# Nanobody replacements against thymidylate synthase

Thymidylate synthase target, possibly a single domain: MNSKKLESQILDSSVLVAVSEQVSSDIGGEVVILNLKSGVYHGLNEVGARIWSLIQEAKTVQEVKATLLQEYAVEQEQCDREVQELLQQLQAAELIEVKNETFA

Starting nanobody, numbered sequentially: QVQLQESGGGLVQPGGSLRLSCAASGFLFSGSAMSWVRQAPGEGREWVSDIKGRSGRTFYADSVKGRFTIARDNVKNTLYLLMDSLKSDDTAVYYCARESMLSYVGGGPDYDHWGQGTQVTVSS

Computed backbone of the complex, before any changes:
């Protein structure tokens, strides 16, 4: 049975917004997040924590990737895969919203 | 596709030394926490050491402290374990593991990728 979860696609042009119903704390370069709606505590390692810090202000996926490419010795393809993986995890954990352009 | 491949294991006498390597690819290695975990025959997995990505801070199990050194080369995307003063109790398969970027709090770090392991045998 194919997954039918209705989550927005994560595109380079997508705008990432951290949900407001959370609190987070930086602990030695890692982050702990409490999702206030679910009551679940999440941890982010140092890469995850850096991405999380970047999206505390709304950012496009492209902007996040560009920043990481400047900060890490990593190839474009590796950066793309890791950013996509984390963002999908954050979306599934209901810690971010992914906003794509909507035209009226 | 995250890949982790250990090497450098072998047979060594007590008091000997080995250097284990873990070649890593397919992820942001320099920002990822990495660990060595070992498993002796018939035993559960035992954490040995970890190294944080950005800070580079290292942590060791009491059983290896002062004898083992964890290190990383973020240019070559390689994790190392330098093992000195080896004892028969160090005999195990040694695994390289990557800490998950996102985890649930309430336990130690979750490992989302493991290497195949390399055998270290210390025989008297």

All structures and binding outcomes here are predicted, not measured.

## Ser33 and Ile104

Would you expect serine in place of Ala33 and isoleucine in place of Tyr104 to help the binder engage? Yes, they are predicted to help, and this mutant becomes the reference for further replacements. In CDR1, Ser33 adds a hydrogen bond to target Glu30. In CDR3, Ile104 keeps tyrosine's contact with target Val40 but not His42. Either replacement could be responsible.

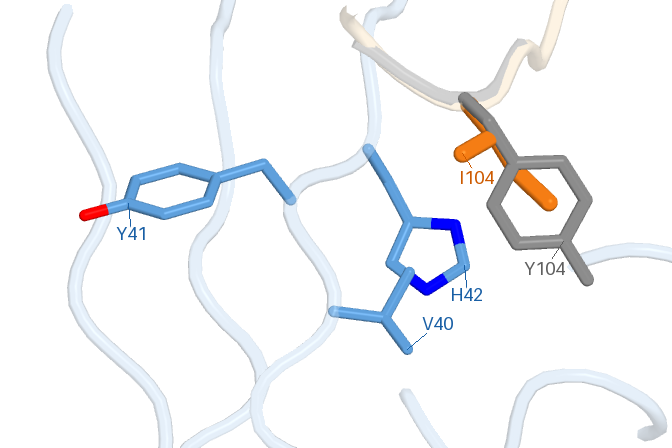
Isoleucine in place of Tyr104 near target Val40 and His42, with the old side chain gray, the new orange and the target blue. The close-ups each come from a single predicted structure, whose polar contacts are dashed; some don't hold up in repeat predictions, and the text doesn't count them.

## Arg31, Val104 and Ser112

True or false: arginine in place of Gly31, valine in place of Ile104 and serine in place of Asp112 would cost binding? True, predicted binding falls. Arg31 lies against target Tyr72 but lacks glycine's backbone hydrogen bond to Val47, and binder Lys52 loses its salt bridge. These losses may outweigh Ser112's new bond to target Glu85.

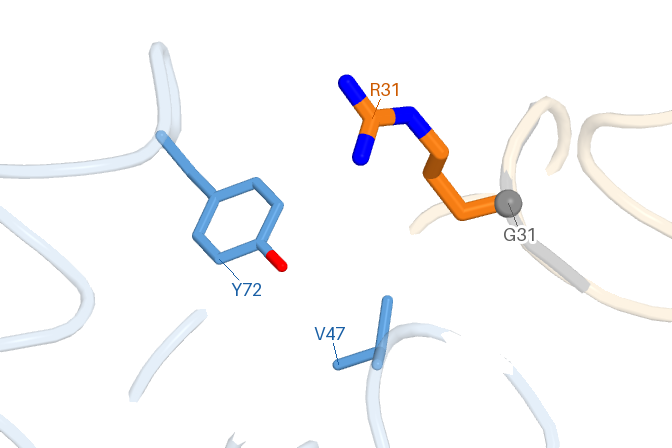
Arginine in place of Gly31 near target Val47 and Tyr72, old binder overlaid.

## Gln101 and Gly103

How does binding shift, if at all, with glutamine in place of Met101 and glycine in place of Ser103? It shifts downward in the prediction. Both CDR3 positions keep their backbone pairing, but polar glutamine gives up methionine's packing against target Asn45, Val47, Glu82, Glu85 and Leu86. Glycine also removes serine's side-chain bond to target Gly43.

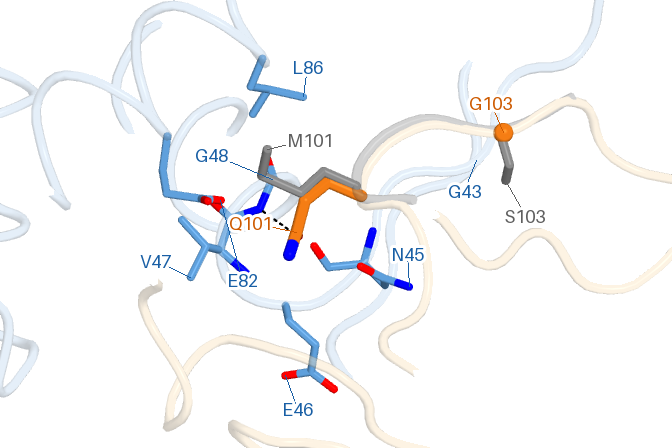
Replacements Gln101 and Gly103 near target Gly43, Asn45 and Leu86.

## Arg30, Gly103 and Pro105

Do arginine in place of Ser30, glycine in place of Ser103 and proline in place of Val105 strengthen, weaken or preserve binding? They weaken it greatly, by this prediction, and no reliable complex emerges. Proline lacks an amide hydrogen, so it may disrupt the backbone pairing valine made with target Tyr41.

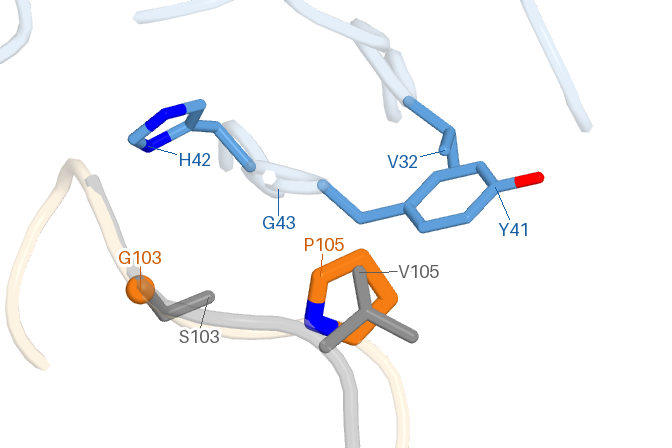
Replacements Pro105 and Gly103 with target Tyr41, His42 and Gly43.

## Thr26, His27 and Val28

Should threonine in place of Gly26, histidine in place of Phe27 and valine in place of Leu28 help? No, predicted engagement seems unaffected, and the reference stays. Val28 abandons leucine's patch on target Val47, Tyr72 and Val74, but binder Phe29 moves onto it, perhaps compensating. His27 trades target Glu82 for Ala73 and Gln78.

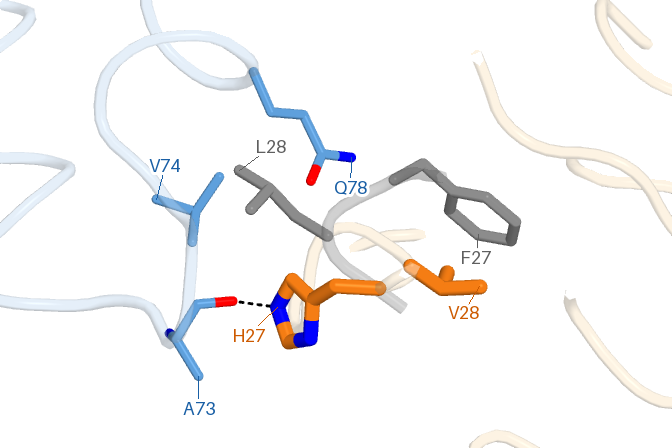
Replacements Val28 and His27 near target Ala73, Val74 and Gln78, old binder overlaid.

## Ser31, Asn98 and Ser112

True or false: serine in place of Gly31, asparagine in place of Arg98 and serine in place of Asp112 would reduce binding? True, some predicted binding is lost. The binder cannot be placed with confidence, though neutral asparagine could not keep arginine's salt bridge to target Glu82.

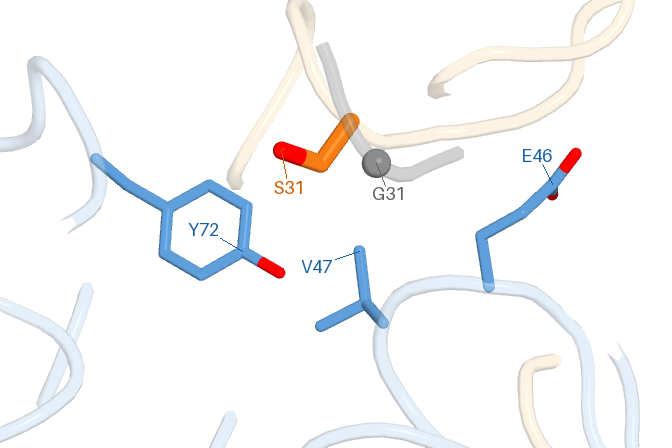
Serine in place of Gly31 with target Glu46, Val47 and Tyr72.

## Tyr28 and Asn52

Which way does binding move with tyrosine in place of Leu28 and asparagine in place of Lys52? Predicted binding moves down. Tyr28 still rests on target Tyr72 and Val74 but leaves Val47, suggesting a poorer fit for the ring. In CDR2, Asn52 reduces a salt bridge with target Glu30 to a hydrogen bond.

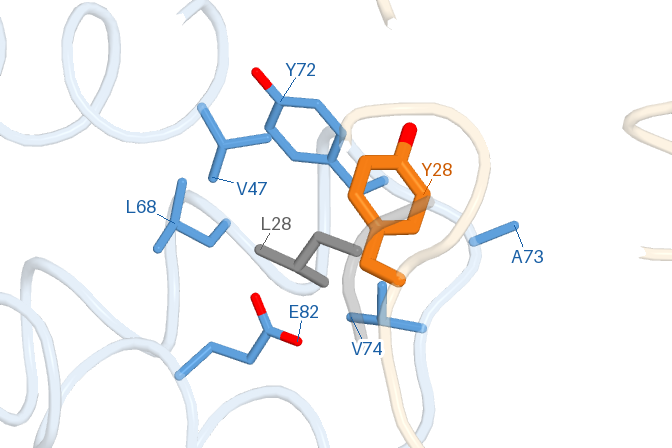
Tyrosine in place of Leu28 near target Val47, Tyr72 and Val74.

## Arg30, Gln33 and Ser54

What is your estimate for arginine in place of Ser30, glutamine in place of Ser33 and serine in place of Arg54? They strengthen predicted binding, giving a new reference. Arg30 takes over the packing against target Tyr72 that Arg54 supplied, while Ser54 adds a side-chain hydrogen bond to target Glu46. Together these may outweigh Ser33's lost bond to target Glu30.

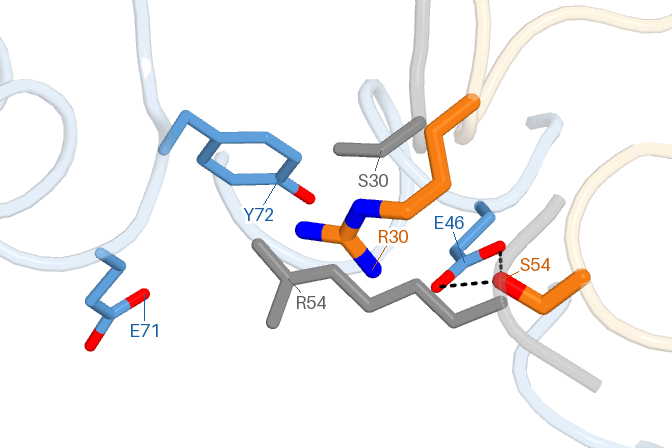
Replacements Ser54 and Arg30 near target Glu46, Glu71 and Tyr72.

## Ile30, Gln100 and Ile101

Would isoleucine in place of Arg30, glutamine in place of Ser100 and isoleucine in place of Met101 help? No, they are expected to hinder engagement severely. Ile30 still meets target Tyr72, but Gln100 drops serine's bond to target Gln89. Ile101 misses target Val47, perhaps because its branched chain lacks methionine's reach.

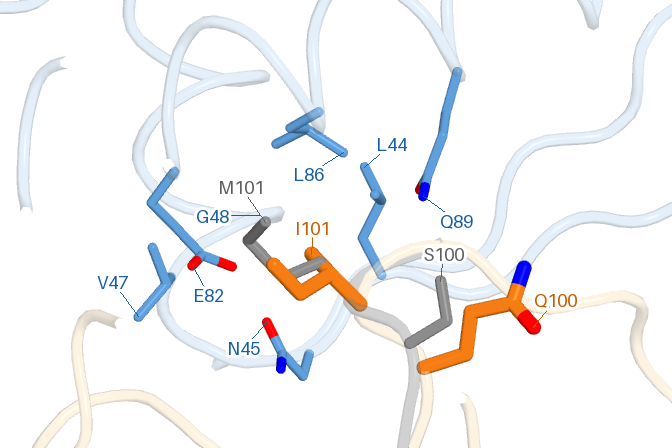
Replacements Ile101 and Gln100 near target Val47, Leu86 and Gln89.

## Ser33 and Gly55

True or false: serine in place of Gln33 and glycine in place of Ser55 would cost binding? False; predicted binding rises, and this mutant becomes the reference. The contacts do not explain why: both new residues only graze the target, and binder Lys52 loses its salt bridge to target Glu30.

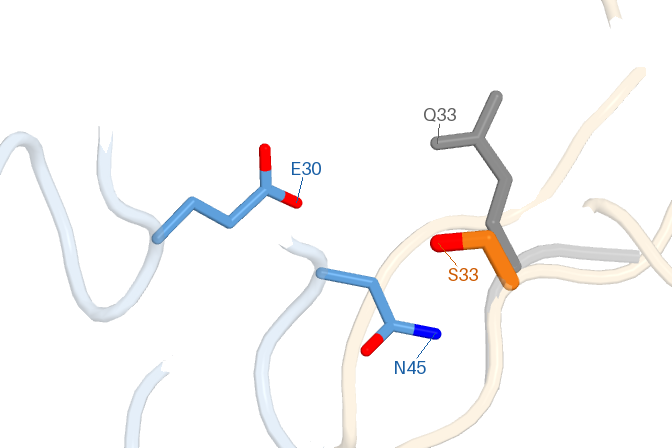
Serine in place of Gln33 near target Glu30 and Asn45.

## Ile28 and Ile105

Does binding shift with isoleucine in place of both Leu28 and Val105? Predicted binding hardly shifts, so the reference stands. Ile28 reproduces leucine's contacts, while Ile105 keeps valine's and also reaches target Val32 and Gly43. Both sites seem to tolerate a similar aliphatic side chain.

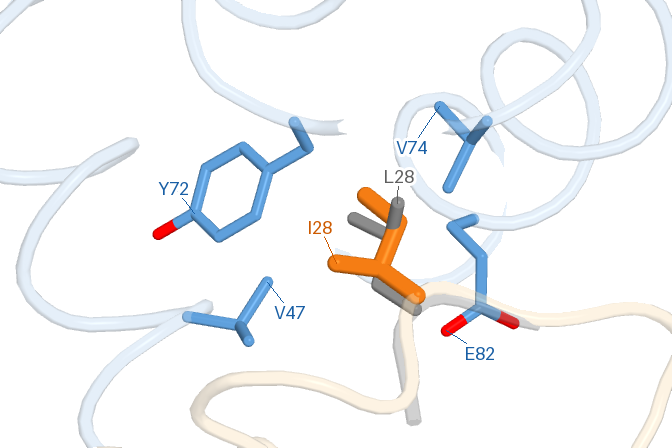
Isoleucine in place of Leu28 near target Val47, Tyr72 and Val74.

## Arg56 and Pro100

Will arginine in place of Gly56 and proline in place of Ser100 strengthen, weaken or preserve binding? They preserve it, as computed, and are not carried forward. Position 56 has no stable partner either way. Pro100 forfeits the hydrogen bond to target Gln89, suggesting that bond is dispensable.

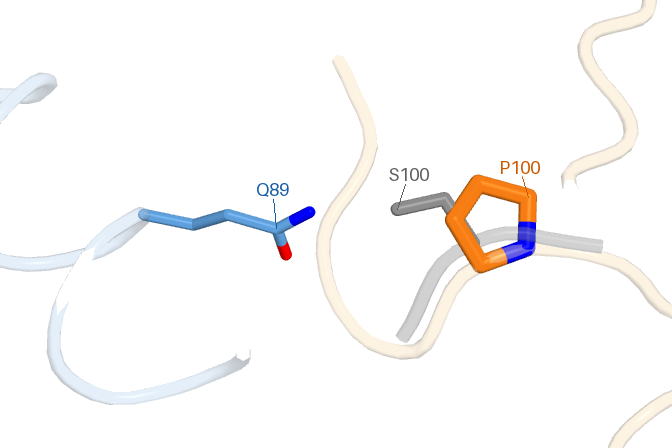
Proline in place of Ser100 with target Gln89.

## Arg27, Tyr52 and His101

Would you expect arginine in place of Phe27, tyrosine in place of Lys52 and histidine in place of Met101 to help? No, predicted engagement suffers badly, with no trustworthy binding geometry. A polar ring may fit poorly where methionine lay against target Val47 and Leu86, though the other replacements could contribute.

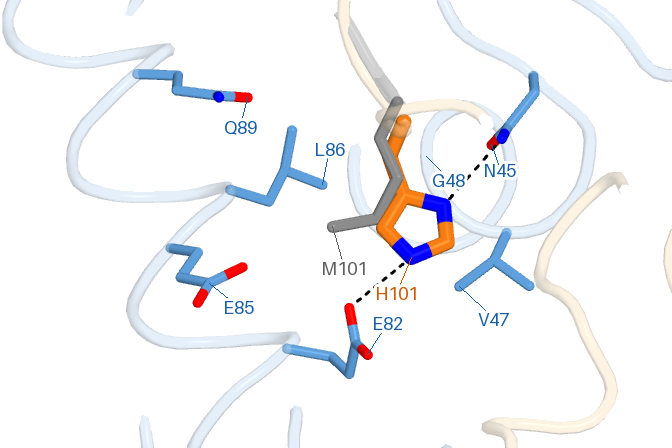
Histidine in place of Met101 with target Val47, Glu82 and Leu86.

## Asn54 and Asn113

True or false: asparagine in place of both Ser54 and His113 would sacrifice binding? True, and the predicted loss is large. Asn54 loses serine's backbone and side-chain hydrogen bonds to target Glu46. Position 113 has no lasting target contact before or after, making position 54 the likelier cause.

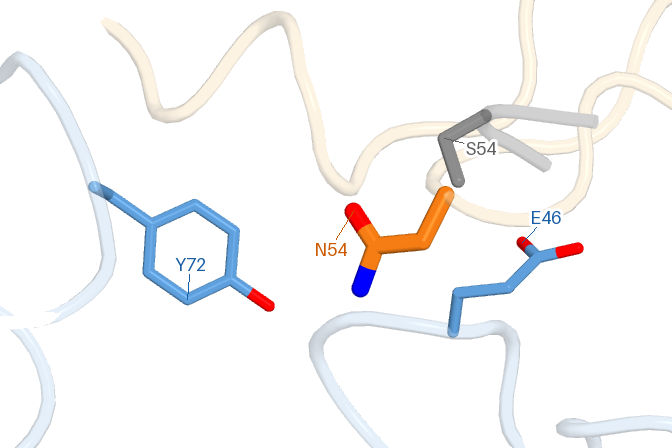
Asparagine in place of Ser54 near target Glu46 and Tyr72.

## Val26 and Gly57

How does binding respond to valine in place of Gly26 and glycine in place of Arg57? Modelled binding drops sharply. Arginine's salt bridge to target Glu30 disappears, and binder Leu28 leaves target Val47, Tyr72 and Val74. Valine, being less flexible than glycine, may reshape CDR1.

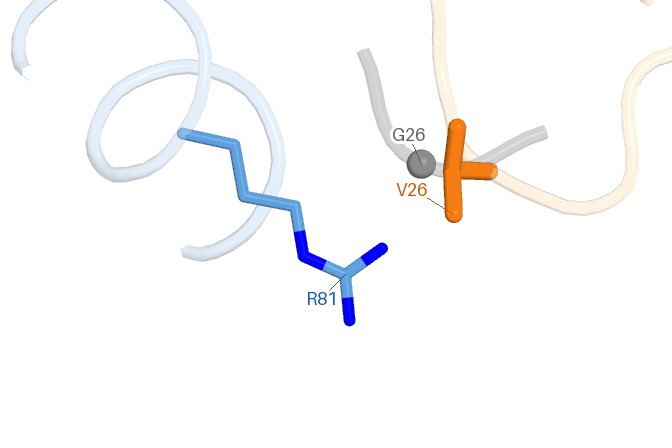
Valine in place of Gly26 with target Arg81, old binder overlaid.

## Asn54, Tyr98 and Gln105

What would you estimate for asparagine in place of Ser54, tyrosine in place of Arg98 and glutamine in place of Val105? They greatly weaken predicted binding. Without a dependable complex, the causes are inferred: serine's bonds to target Glu46, arginine's salt bridges to Glu82 and Glu85, and valine's packing against Tyr41 and His42 are all at risk.

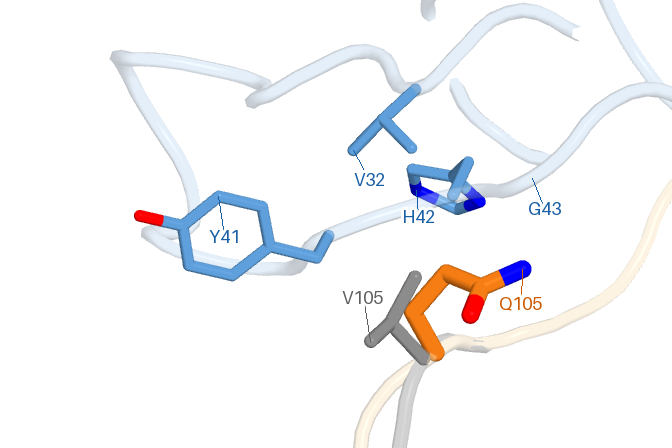
Glutamine in place of Val105 with target Tyr41 and His42.

## Met30, Lys98 and His103

Should methionine in place of Arg30, lysine in place of Arg98 and histidine in place of Ser103 aid engagement? No, they are predicted to hinder it. His103 keeps the bonds to target Gly43, but Met30 loses arginine's bond to the target's Glu71 backbone. Lys98 fails to bridge target Glu82 and Glu85, suggesting that arginine's longer, forked side chain matters beyond its charge.

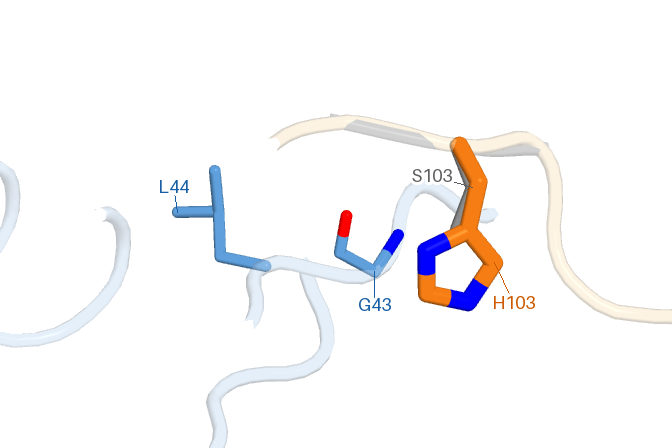
Histidine in place of Ser103 near target Gly43 and Leu44.

## Leu33 and Tyr102

True or false: leucine in place of Ser33 and tyrosine in place of Leu102 would cost binding? True, computed binding declines. Leu33 remains peripheral. Tyr102 hydrogen-bonds to target His42 and reaches Ala93 but loses Leu90, so leucine may suit this partly hydrophobic site better.

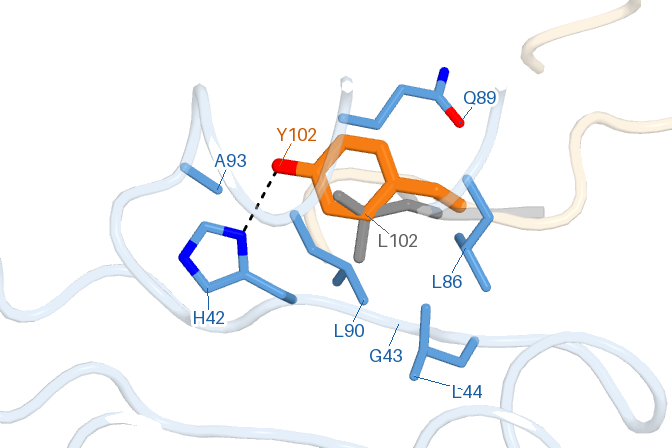
Tyrosine in place of Leu102 near target His42, Leu90 and Ala93.

## Ser31, Lys54 and Trp105

How does binding shift with serine in place of Gly31, lysine in place of Ser54 and tryptophan in place of Val105? It shifts far downward in the prediction, leaving the binder's placement uncertain. Lysine may be too long to copy serine's bonding to target Glu46, and tryptophan may crowd the target strand at Tyr41.

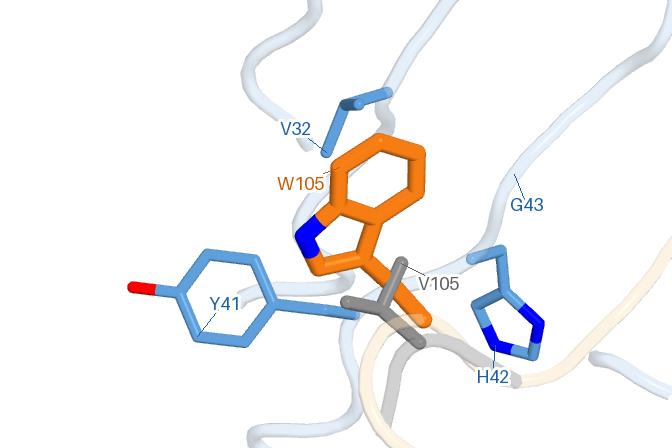
Tryptophan in place of Val105 with target Val32, Tyr41 and His42.

## What this target wants

The best design is the Ser33 and Gly55 mutant, which also carries Arg30, Ser54 and Ile104. It is predicted to bind far better than the start, with moderate confidence in its interface.

Final sequence: QVQLQESGGGLVQPGGSLRLSCAASGFLFRGSSMSWVRQAPGEGREWVSDIKGSGGRTFYADSVKGRFTIARDNVKNTLYLLMDSLKSDDTAVYYCARESMLSIVGGGPDYDHWGQGTQVTVSS

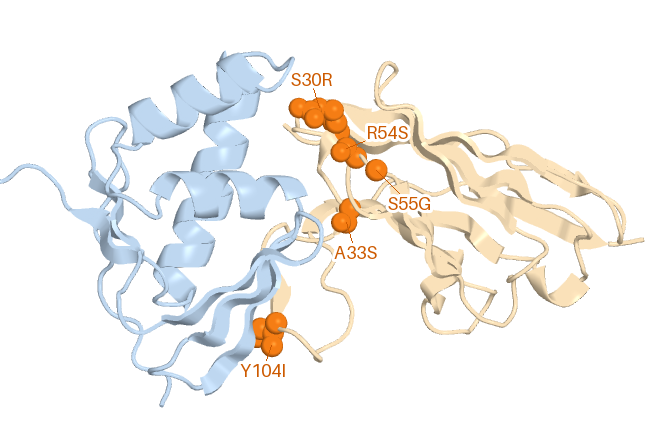
The final complex, with the target pale blue, the binder pale orange and side chains differing from the start as orange spheres.

The predictions favor a CDR3 whose backbone at positions 101, 103 and 105 pairs with target Asn45, Gly43 and Tyr41. They also favor nonpolar packing: flexible methionine at 101, leucine at 102, and modest aliphatic side chains at 105 and 28, the latter covering target Val47, Tyr72 and Val74.

Around this core, the target's acidic residues suit binder Arg98 (against Glu82 and Glu85), Arg57 (against Glu30) and a small hydrogen-bonding serine at 54 (against Glu46). Binder Arg30 lies along target Tyr72 and bonds to the Glu71 backbone.

The predictions disfavor polar or branched residues at 101, larger residues at 31 and 54, proline, glutamine or tryptophan at 105, and loss of those arginines. Because every mutant combines replacements, each single-position preference remains an inference.